Designing a minibinder for an SgcJ/EcaC family oxidoreductase

The starting design is a 69-residue minibinder that rests its first two helices against an SgcJ/EcaC family oxidoreductase from Streptomyces, mostly on the target's loops. Every structure and every gain or loss of binding described here is computed, and none has been checked by experiment.

Target sequence: MPDPEALHRSLLASWNARDAAGFAGHFTEDGTSIGFDGSTVLGREAIEEHLTGIFDDHDPAAYVALVREIRPLGADSALLRADAGMVPPGGTDIEPAANAVQSLVAVRDGAADRWRIALFQNTPAAFHGDPEAADDLTRELREALRAEQL

Starting design: RREKEERLYELLQKFKEYLEEKGESIDEWNDLIRHFLGYGFIDLDEVIEEVKKNQSPKFYRLFKEFLKQ

On binder helix 1, Tyr9 and Gln13 hydrogen-bond to target Glu95, while Arg2 and Glu5 lie against target Asp59. On helix 2, Arg34 rests on target Phe36 and Pro124, Leu37 meets target Ala61, Pro88 and Glu95, and Tyr39 touches target Ile54. The loop that follows passes target His58. This design is the first running best. Each new design is built from the running best and compared with it, and all changes are in the binder.

1. Does the variant with R1D and Q13S hold on to the target more tightly? Prediction: seemingly not; its grip stays similar. At the binder's tip, Arg1 sits near the like-charged target Arg18, whereas aspartate finds no lasting partner. Serine loses the hydrogen bond from binder Gln13 to target Glu95. The effects may cancel, or both may be small. Neither change is kept.

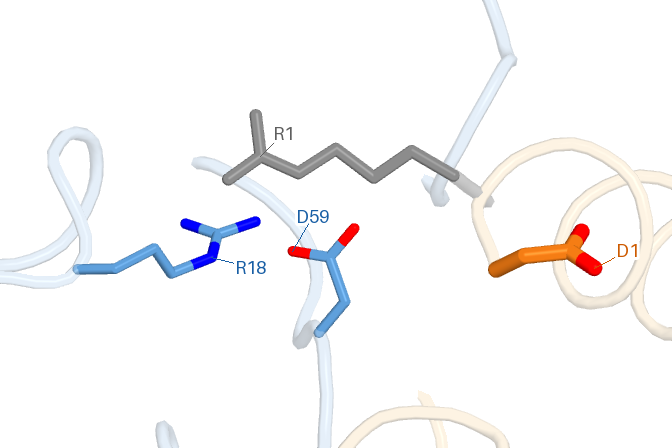
R1D near target Arg18 and Asp59, with the old side chain gray, the new one orange and target residues blue. Only one of the repeated predictions is pictured each time, with dashes for its possible hydrogen bonds; a bond that most other predictions lack is treated as absent in the text.

2. What is your best estimate: do W29D and G40K strengthen, weaken or preserve binding? Prediction: they weaken it, by this estimate, and are dropped. Binder Trp29 in helix 2 only grazes target Glu95 and Ala97, while the backbone of binder Gly40 hydrogen-bonds to target His58. The variant cannot be placed reliably. Losing tryptophan's bulk could unsettle the fold, or lysine could crowd a turn suited to glycine.

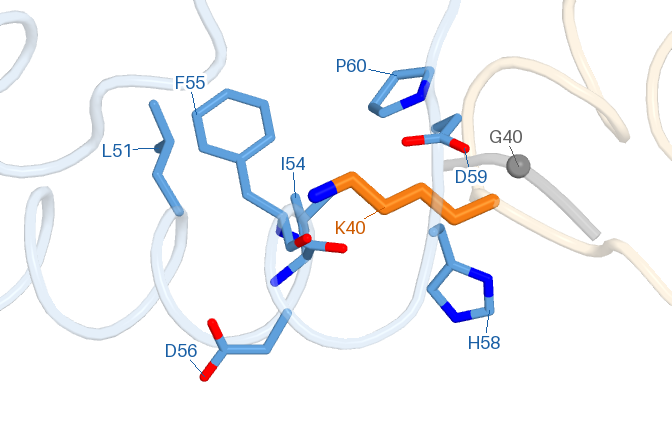
G40K laid onto the earlier design's pose, near target Ile54, Phe55, His58 and Pro60.

3. Would the variant with Y9M, R34Y and G40T bind more tightly or more loosely than the running best? Prediction: more loosely, so it is set aside. No dependable pose emerges. Methionine cannot reproduce binder Tyr9's hydrogen bond to target Glu95, and tyrosine may not replace binder Arg34's bond to the backbone of target Ala97. Binder Gly40 is also lost again, so the cause remains open.

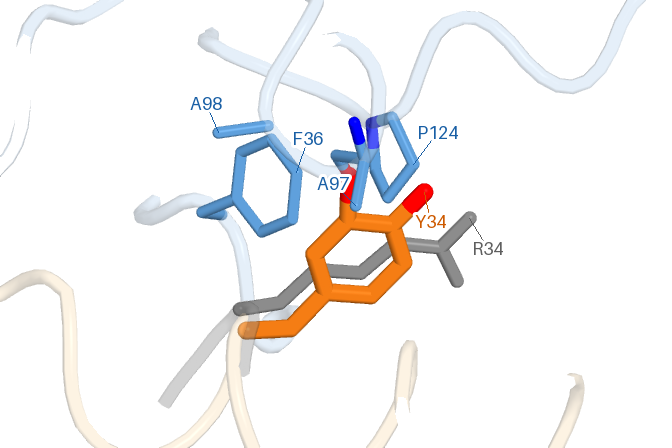
R34Y beside target Phe36, Ala97, Ala98 and Pro124.

4. Do F36W, L37R and E46M weaken or strengthen the binder's grip? Prediction: they weaken it, and none is kept. Binder Phe36 and Glu46 only brush the target, but binder Leu37 nestles among target Ala61, Pro88 and Glu95 and forms a backbone hydrogen bond with Ala61. The variant's position is uncertain. A charge in this largely nonpolar spot is a plausible cause, though it is not tested alone.

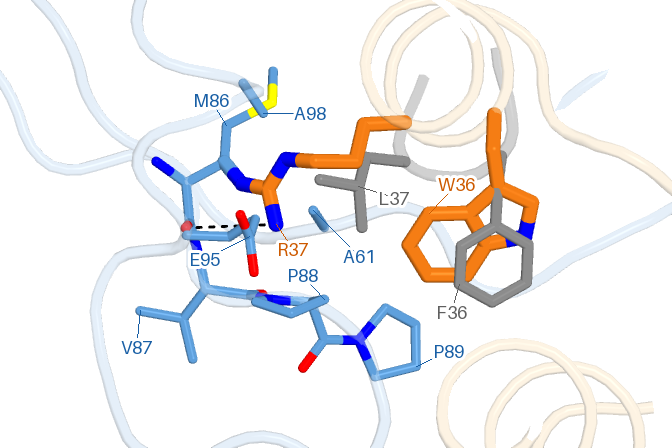
L37R and F36W near target Ala61, Met86, Pro88, Pro89 and Glu95.

5. Does the K53E variant hold the target more tightly? Prediction: seemingly not; it holds about as well. Neither lysine nor glutamate at this helix 3 position keeps contact with the target, which probably explains why reversing the charge matters little. New hydrogen bonds elsewhere, from binder Arg1 to target Phe55 and binder Tyr39 to target His58, bring no evident benefit. The running best stands.

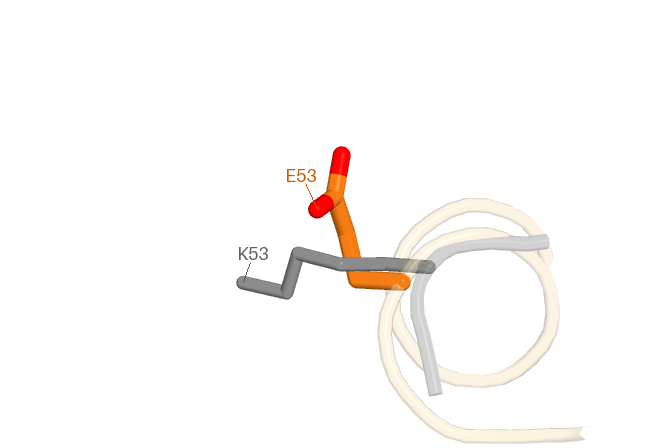
K53E, with no target residue close enough to be drawn.

6. Can you estimate whether I33K strengthens, weakens or preserves binding? Prediction: it weakens binding and is dropped. Binder Ile33 in helix 2 lightly touches target Glu95 and Ala97. Lysine might seem a good partner for that glutamate, yet the variant has no convincing pose. Such slight contacts do not explain the loss; perhaps the nonpolar isoleucine supports the binder's own packing.

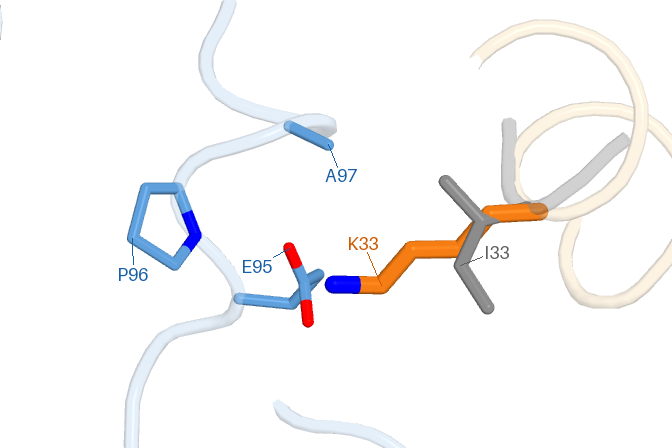
I33K laid onto the earlier design's pose, beside target Glu95, Pro96 and Ala97.

7. Would the Y39F variant bind more tightly or more loosely than the running best? Prediction: neither; it binds about as well. Binder Tyr39, at the end of helix 2, lies against target Ile54, while phenylalanine merely skims Ile54 and His58. The hydroxyl appears dispensable here, but removing it gains nothing, and tyrosine stays.

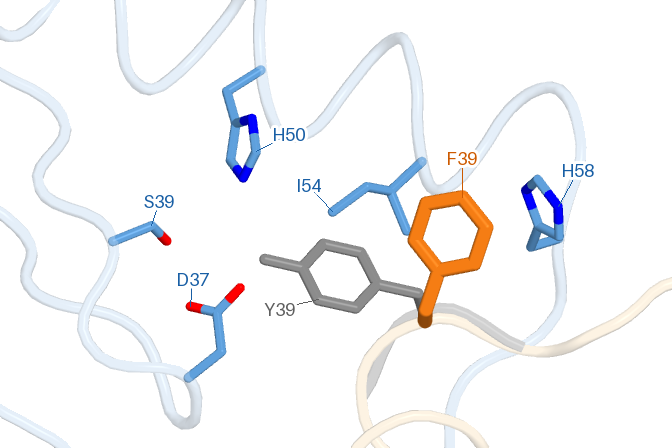
Y39F near target Asp37, His50, Ile54 and His58.

8. Does G38H weaken or strengthen the grip on the target? Prediction: it strengthens it, and this design becomes the running best. Binder Gly38 in helix 2 scarcely reaches target Trp15, Ile54 and Pro60. Histidine extends to target Phe36 and Met86 and hydrogen-bonds to target Tyr63, while binder Tyr39 gains contact with the same phenylalanine. A ring with polar nitrogens seems to suit this aromatic hollow, filling space that glycine leaves empty.

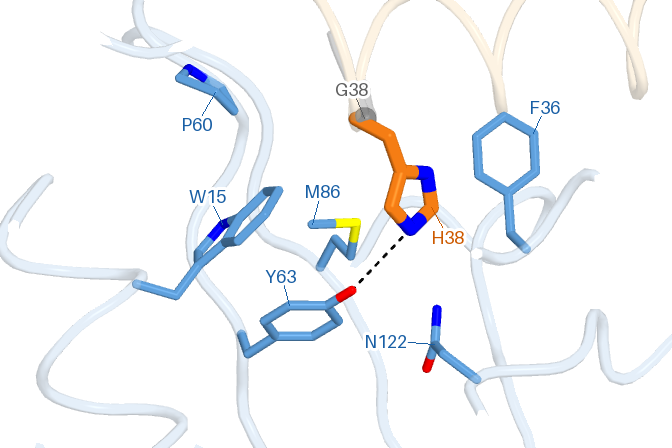
G38H among target Trp15, Phe36, Tyr63 and Met86.

9. Does the variant with R1Y and L37E hold on more tightly? Prediction: seemingly not; its grip loosens greatly, and both changes are discarded. In the running best, binder Arg1 lies on target His58 and Leu37 keeps its snug seat. The variant has no trustworthy pose. Glutamate would put a negative charge against nonpolar groups and beside target Glu95, making it the likelier cause, although R1Y may contribute.

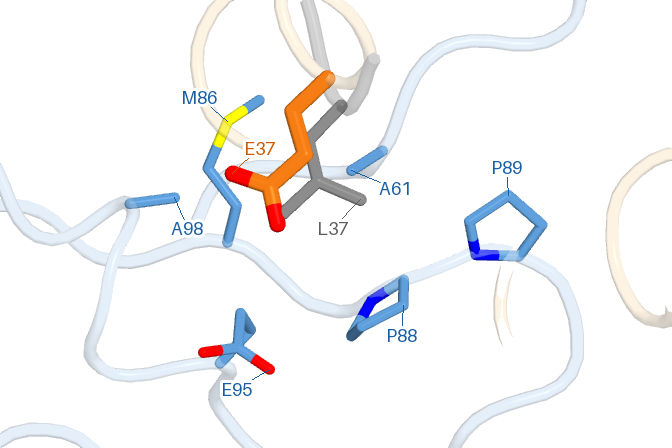
L37E laid onto the earlier design's pose, near target Ala61, Met86, Pro88 and Glu95.

10. What is your estimate for E5R, Q13H and I42K: stronger, weaker or preserved binding? Prediction: much stronger, and all three enter the running best. On helix 1, Glu5 faces the like-charged target Asp59; arginine forms a salt bridge with it, taking over from binder Arg2. Binder His13 retains the hydrogen bond to target Glu95, and Lys42, like the isoleucine before it, barely reaches the target. Binder Tyr9 and Phe36 also settle onto target Pro89. Relief of repulsion is an appealing explanation, but no change is isolated.

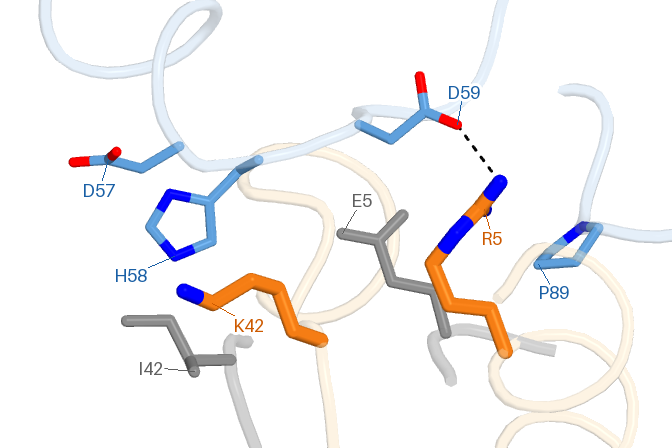
E5R and I42K near target Asp57, His58, Asp59 and Pro89.

11. Would the variant with E6M, K14E and F41M bind more tightly or more loosely? Prediction: more loosely, so the running best stands. Binder Glu6 rests on target Pro89 and Gly90, whereas methionine shifts to Gly91. Binder Tyr9 and Phe36 leave Pro89, and Leu37 leaves target Met86. Positions 14 and 41 have little or no contact either way. The lost packing may outweigh new salt bridges from binder Arg2 and Lys42 to target Asp59 and Asp57.

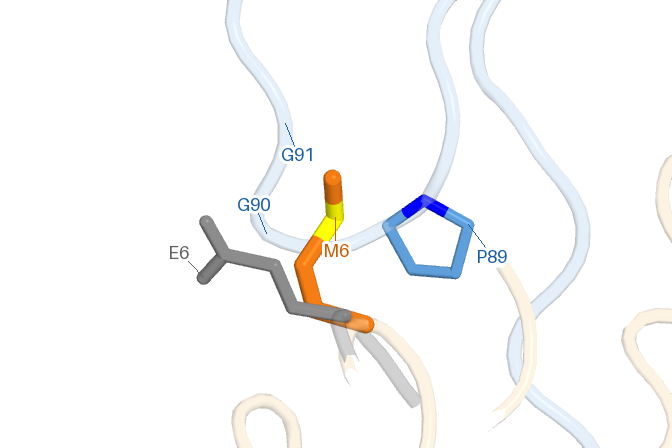
E6M beside target Pro89, Gly90 and Gly91.

12. Does R2N weaken or strengthen the grip? Prediction: neither; it is essentially unchanged. Binder Arg2 now only grazes target Pro89, and asparagine does little more, brushing Pro89 and Asp59. Binder Tyr39 loses a hydrogen bond to target Asp37 at no apparent cost. Position 2 seems peripheral at this stage, and the change is not kept.

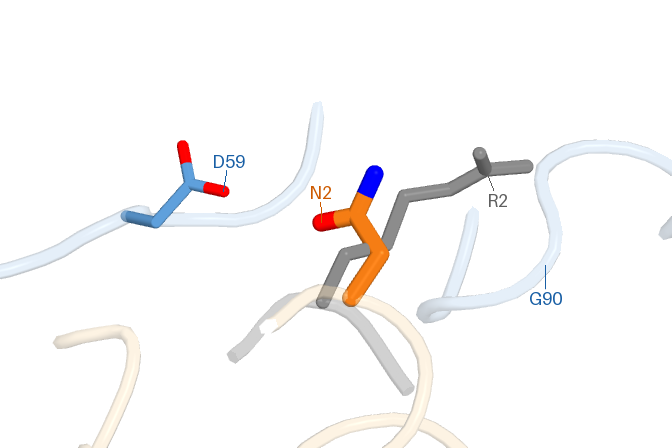
R2N near target Asp59 and Gly90.

13. Does the variant with E6M, H35R and H38L hold on more tightly? Prediction: seemingly not; its grip is far looser, and it is set aside. Binder position 35 trades contact with target Phe36 for a salt bridge to target Asp37. Leucine at binder position 38 touches target Trp15, Phe36 and Asp37, but loses Met86 and lacks histidine's polar ring. Binder Tyr39 also leaves target Phe36. As in design 11, Met6 moves to target Gly91 and packing on Pro89 is lost, so E6M and H38L are both suspects.

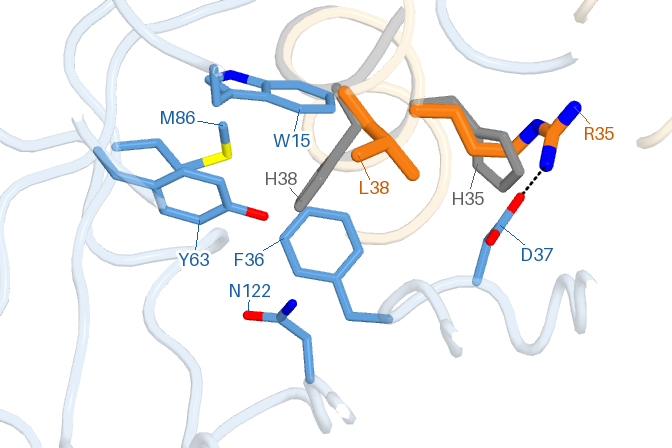
H38L and H35R near target Trp15, Phe36, Asp37 and Met86.

14. By your estimate, do R2A and H35R strengthen, weaken or preserve binding? Prediction: they strengthen it, and both join the running best. Binder Ala2 gives up a faint contact, while Arg35 keeps histidine's contact with target Phe36 and adds a salt bridge to target Asp37. Binder Arg1 now pairs with target Asp59, Arg34 reaches target Ala98, and His38 exchanges target Met86 for Trp15. The Arg35 bridge plausibly helps, but it also forms in design 13, so it guarantees nothing alone.

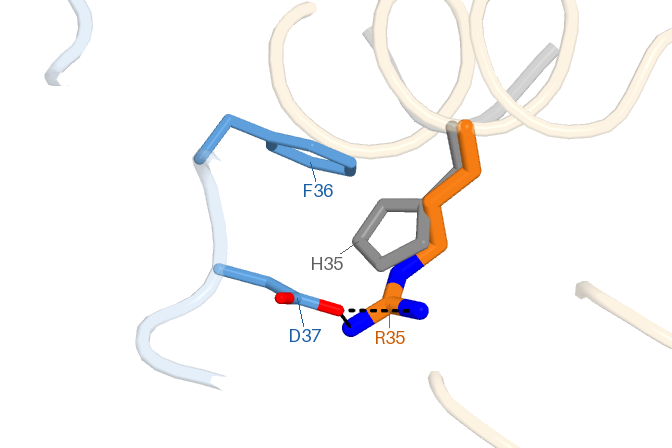
H35R beside target Phe36 and Asp37.

15. Would the R5Q variant bind more tightly or more loosely than the running best? Prediction: neither; it binds about as well, and arginine stays. Binder Arg5 now lies against target Asp59 and Pro89 without a salt bridge. Glutamine keeps the proline contact and hydrogen-bonds to Asp59's backbone, while binder Lys42 settles against target Asp57 and His58. Position 5 apparently needs no positive charge here, which suggests that removing glutamate may have been what mattered there in design 10.

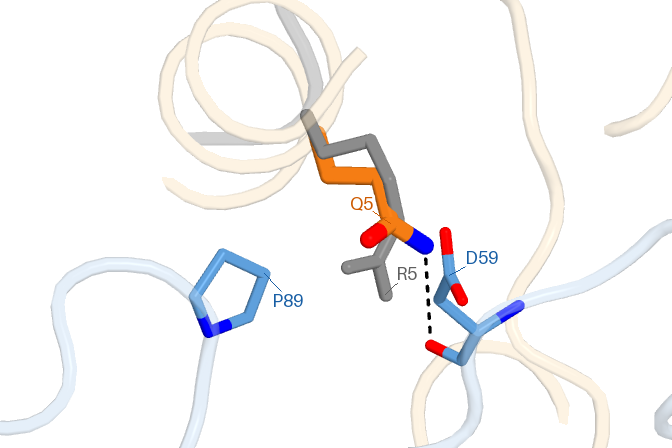
R5Q beside target Asp59 and Pro89.

16. Do R5M, R34Q and L37P weaken or strengthen the grip? Prediction: they weaken it sharply and are dropped. No reliable pose remains. Proline lacks a backbone NH and distorts helices, so it could disrupt the bond between binder position 37 and target Ala61. Glutamine shortens binder Arg34's reach toward target Phe36, Ala98 and Pro124, and methionine removes a polar group beside target Asp59. Any of these could contribute.

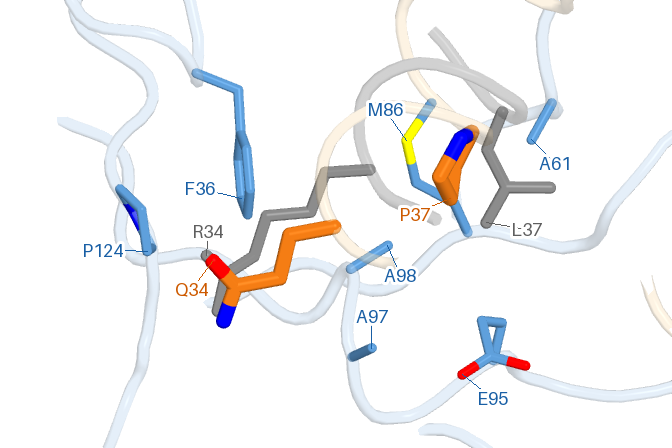
L37P and R34Q near target Phe36, Ala61, Met86, Ala97 and Pro124.

17. Does the variant with R35P and L37I hold on more tightly? Prediction: seemingly not; it holds far more loosely, and neither change is kept. Its placement is again uncertain. Proline cannot make binder Arg35's salt bridge to target Asp37 and may kink helix 2. Isoleucine branches closer to the backbone than leucine and might fit poorly between target Ala61, Met86 and Pro88, but the proline obscures its effect.

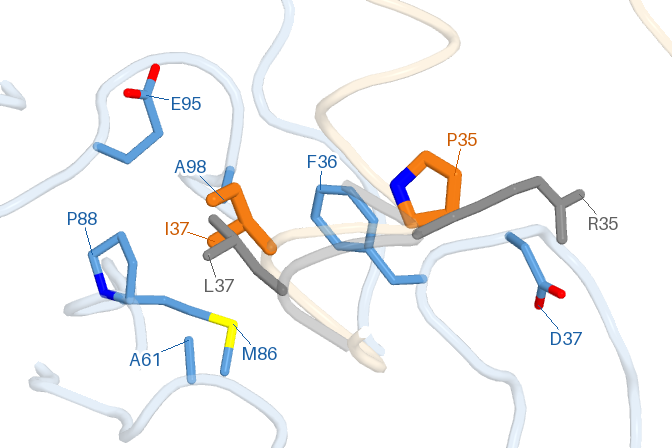
L37I and R35P near target Phe36, Asp37, Ala61, Met86 and Pro88.

18. What do you estimate for R1Y, L37Y and K42R: stronger, weaker or preserved binding? Prediction: much weaker, so the running best stands. Binder Tyr37 retains leucine's contacts and adds target Ala98, while Arg42 remains as marginal as lysine. Binder Tyr1 loses the salt bridge to target Asp59, Glu6 and Phe36 leave target Pro89, and Arg34 leaves Ala98. Binder His38 and Tyr39 gain hydrogen bonds to target Asn122 and Asp37. The larger ring may displace its neighbors, but the contacts do not fully explain so large a loss.

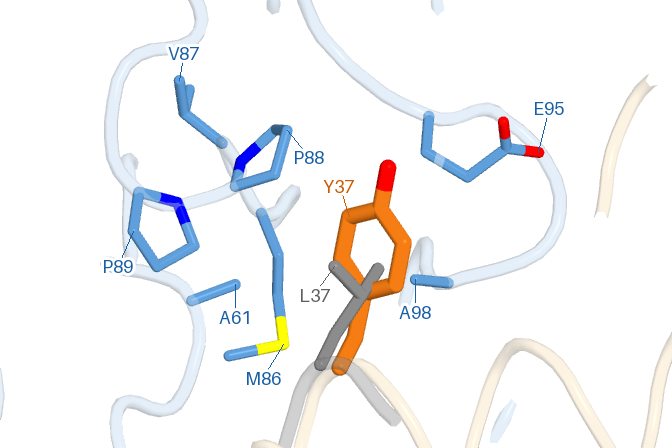
L37Y among target Ala61, Met86, Pro88, Glu95 and Ala98.

The overall best is design 14, carrying R2A, E5R, Q13H, H35R, G38H and I42K. It is predicted to bind far better than the starting design, and its interface is modelled with confidence.

Final design: RAEKRERLYELLHKFKEYLEEKGESIDEWNDLIRRFLHYGFKDLDEVIEEVKKNQSPKFYRLFKEFLKQ

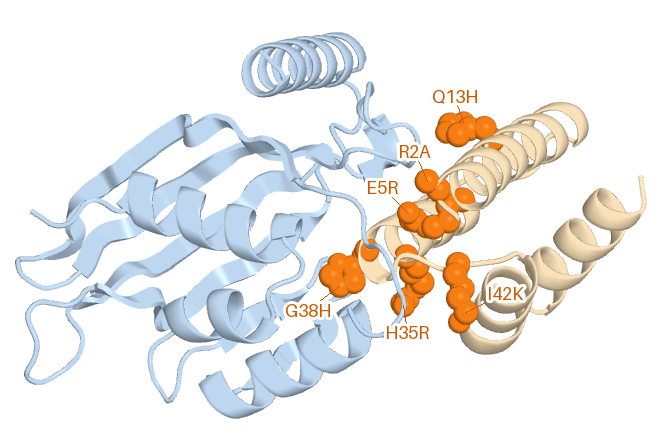
The whole final complex, with the target pale blue, the binder pale orange and side chains that differ from the start as orange spheres.

The predictions favor an interface centered on binder helix 2. Leucine at position 37 fits against target Ala61, Met86, Pro88 and Glu95, with a backbone bond to Ala61. Histidine at 38, the only gain traced to a single change, occupies the space by target Trp15 and Phe36. Arginines at 34 and 35 combine packing with polar bonds to target Ala97 and Asp37. Position 33 favors isoleucine over lysine, and 39 accepts tyrosine or phenylalanine.

Along helix 1, the predictions favor arginine or glutamine at position 5 beside target Asp59, with Arg1 supplying a salt bridge. Binder Tyr9 and His13 offer hydrogen bonds to target Glu95, and Glu6, Tyr9 and Phe36 cover target Pro89. Positions 2 and 53 appear tolerant.

The predictions argue against replacing binder Leu37 or Gly40, putting proline in helix 2, or losing the packing on target Pro89, though these warnings come from designs with several changes at once. Extra salt bridges and hydrogen bonds appear to help only when the surrounding fit is preserved.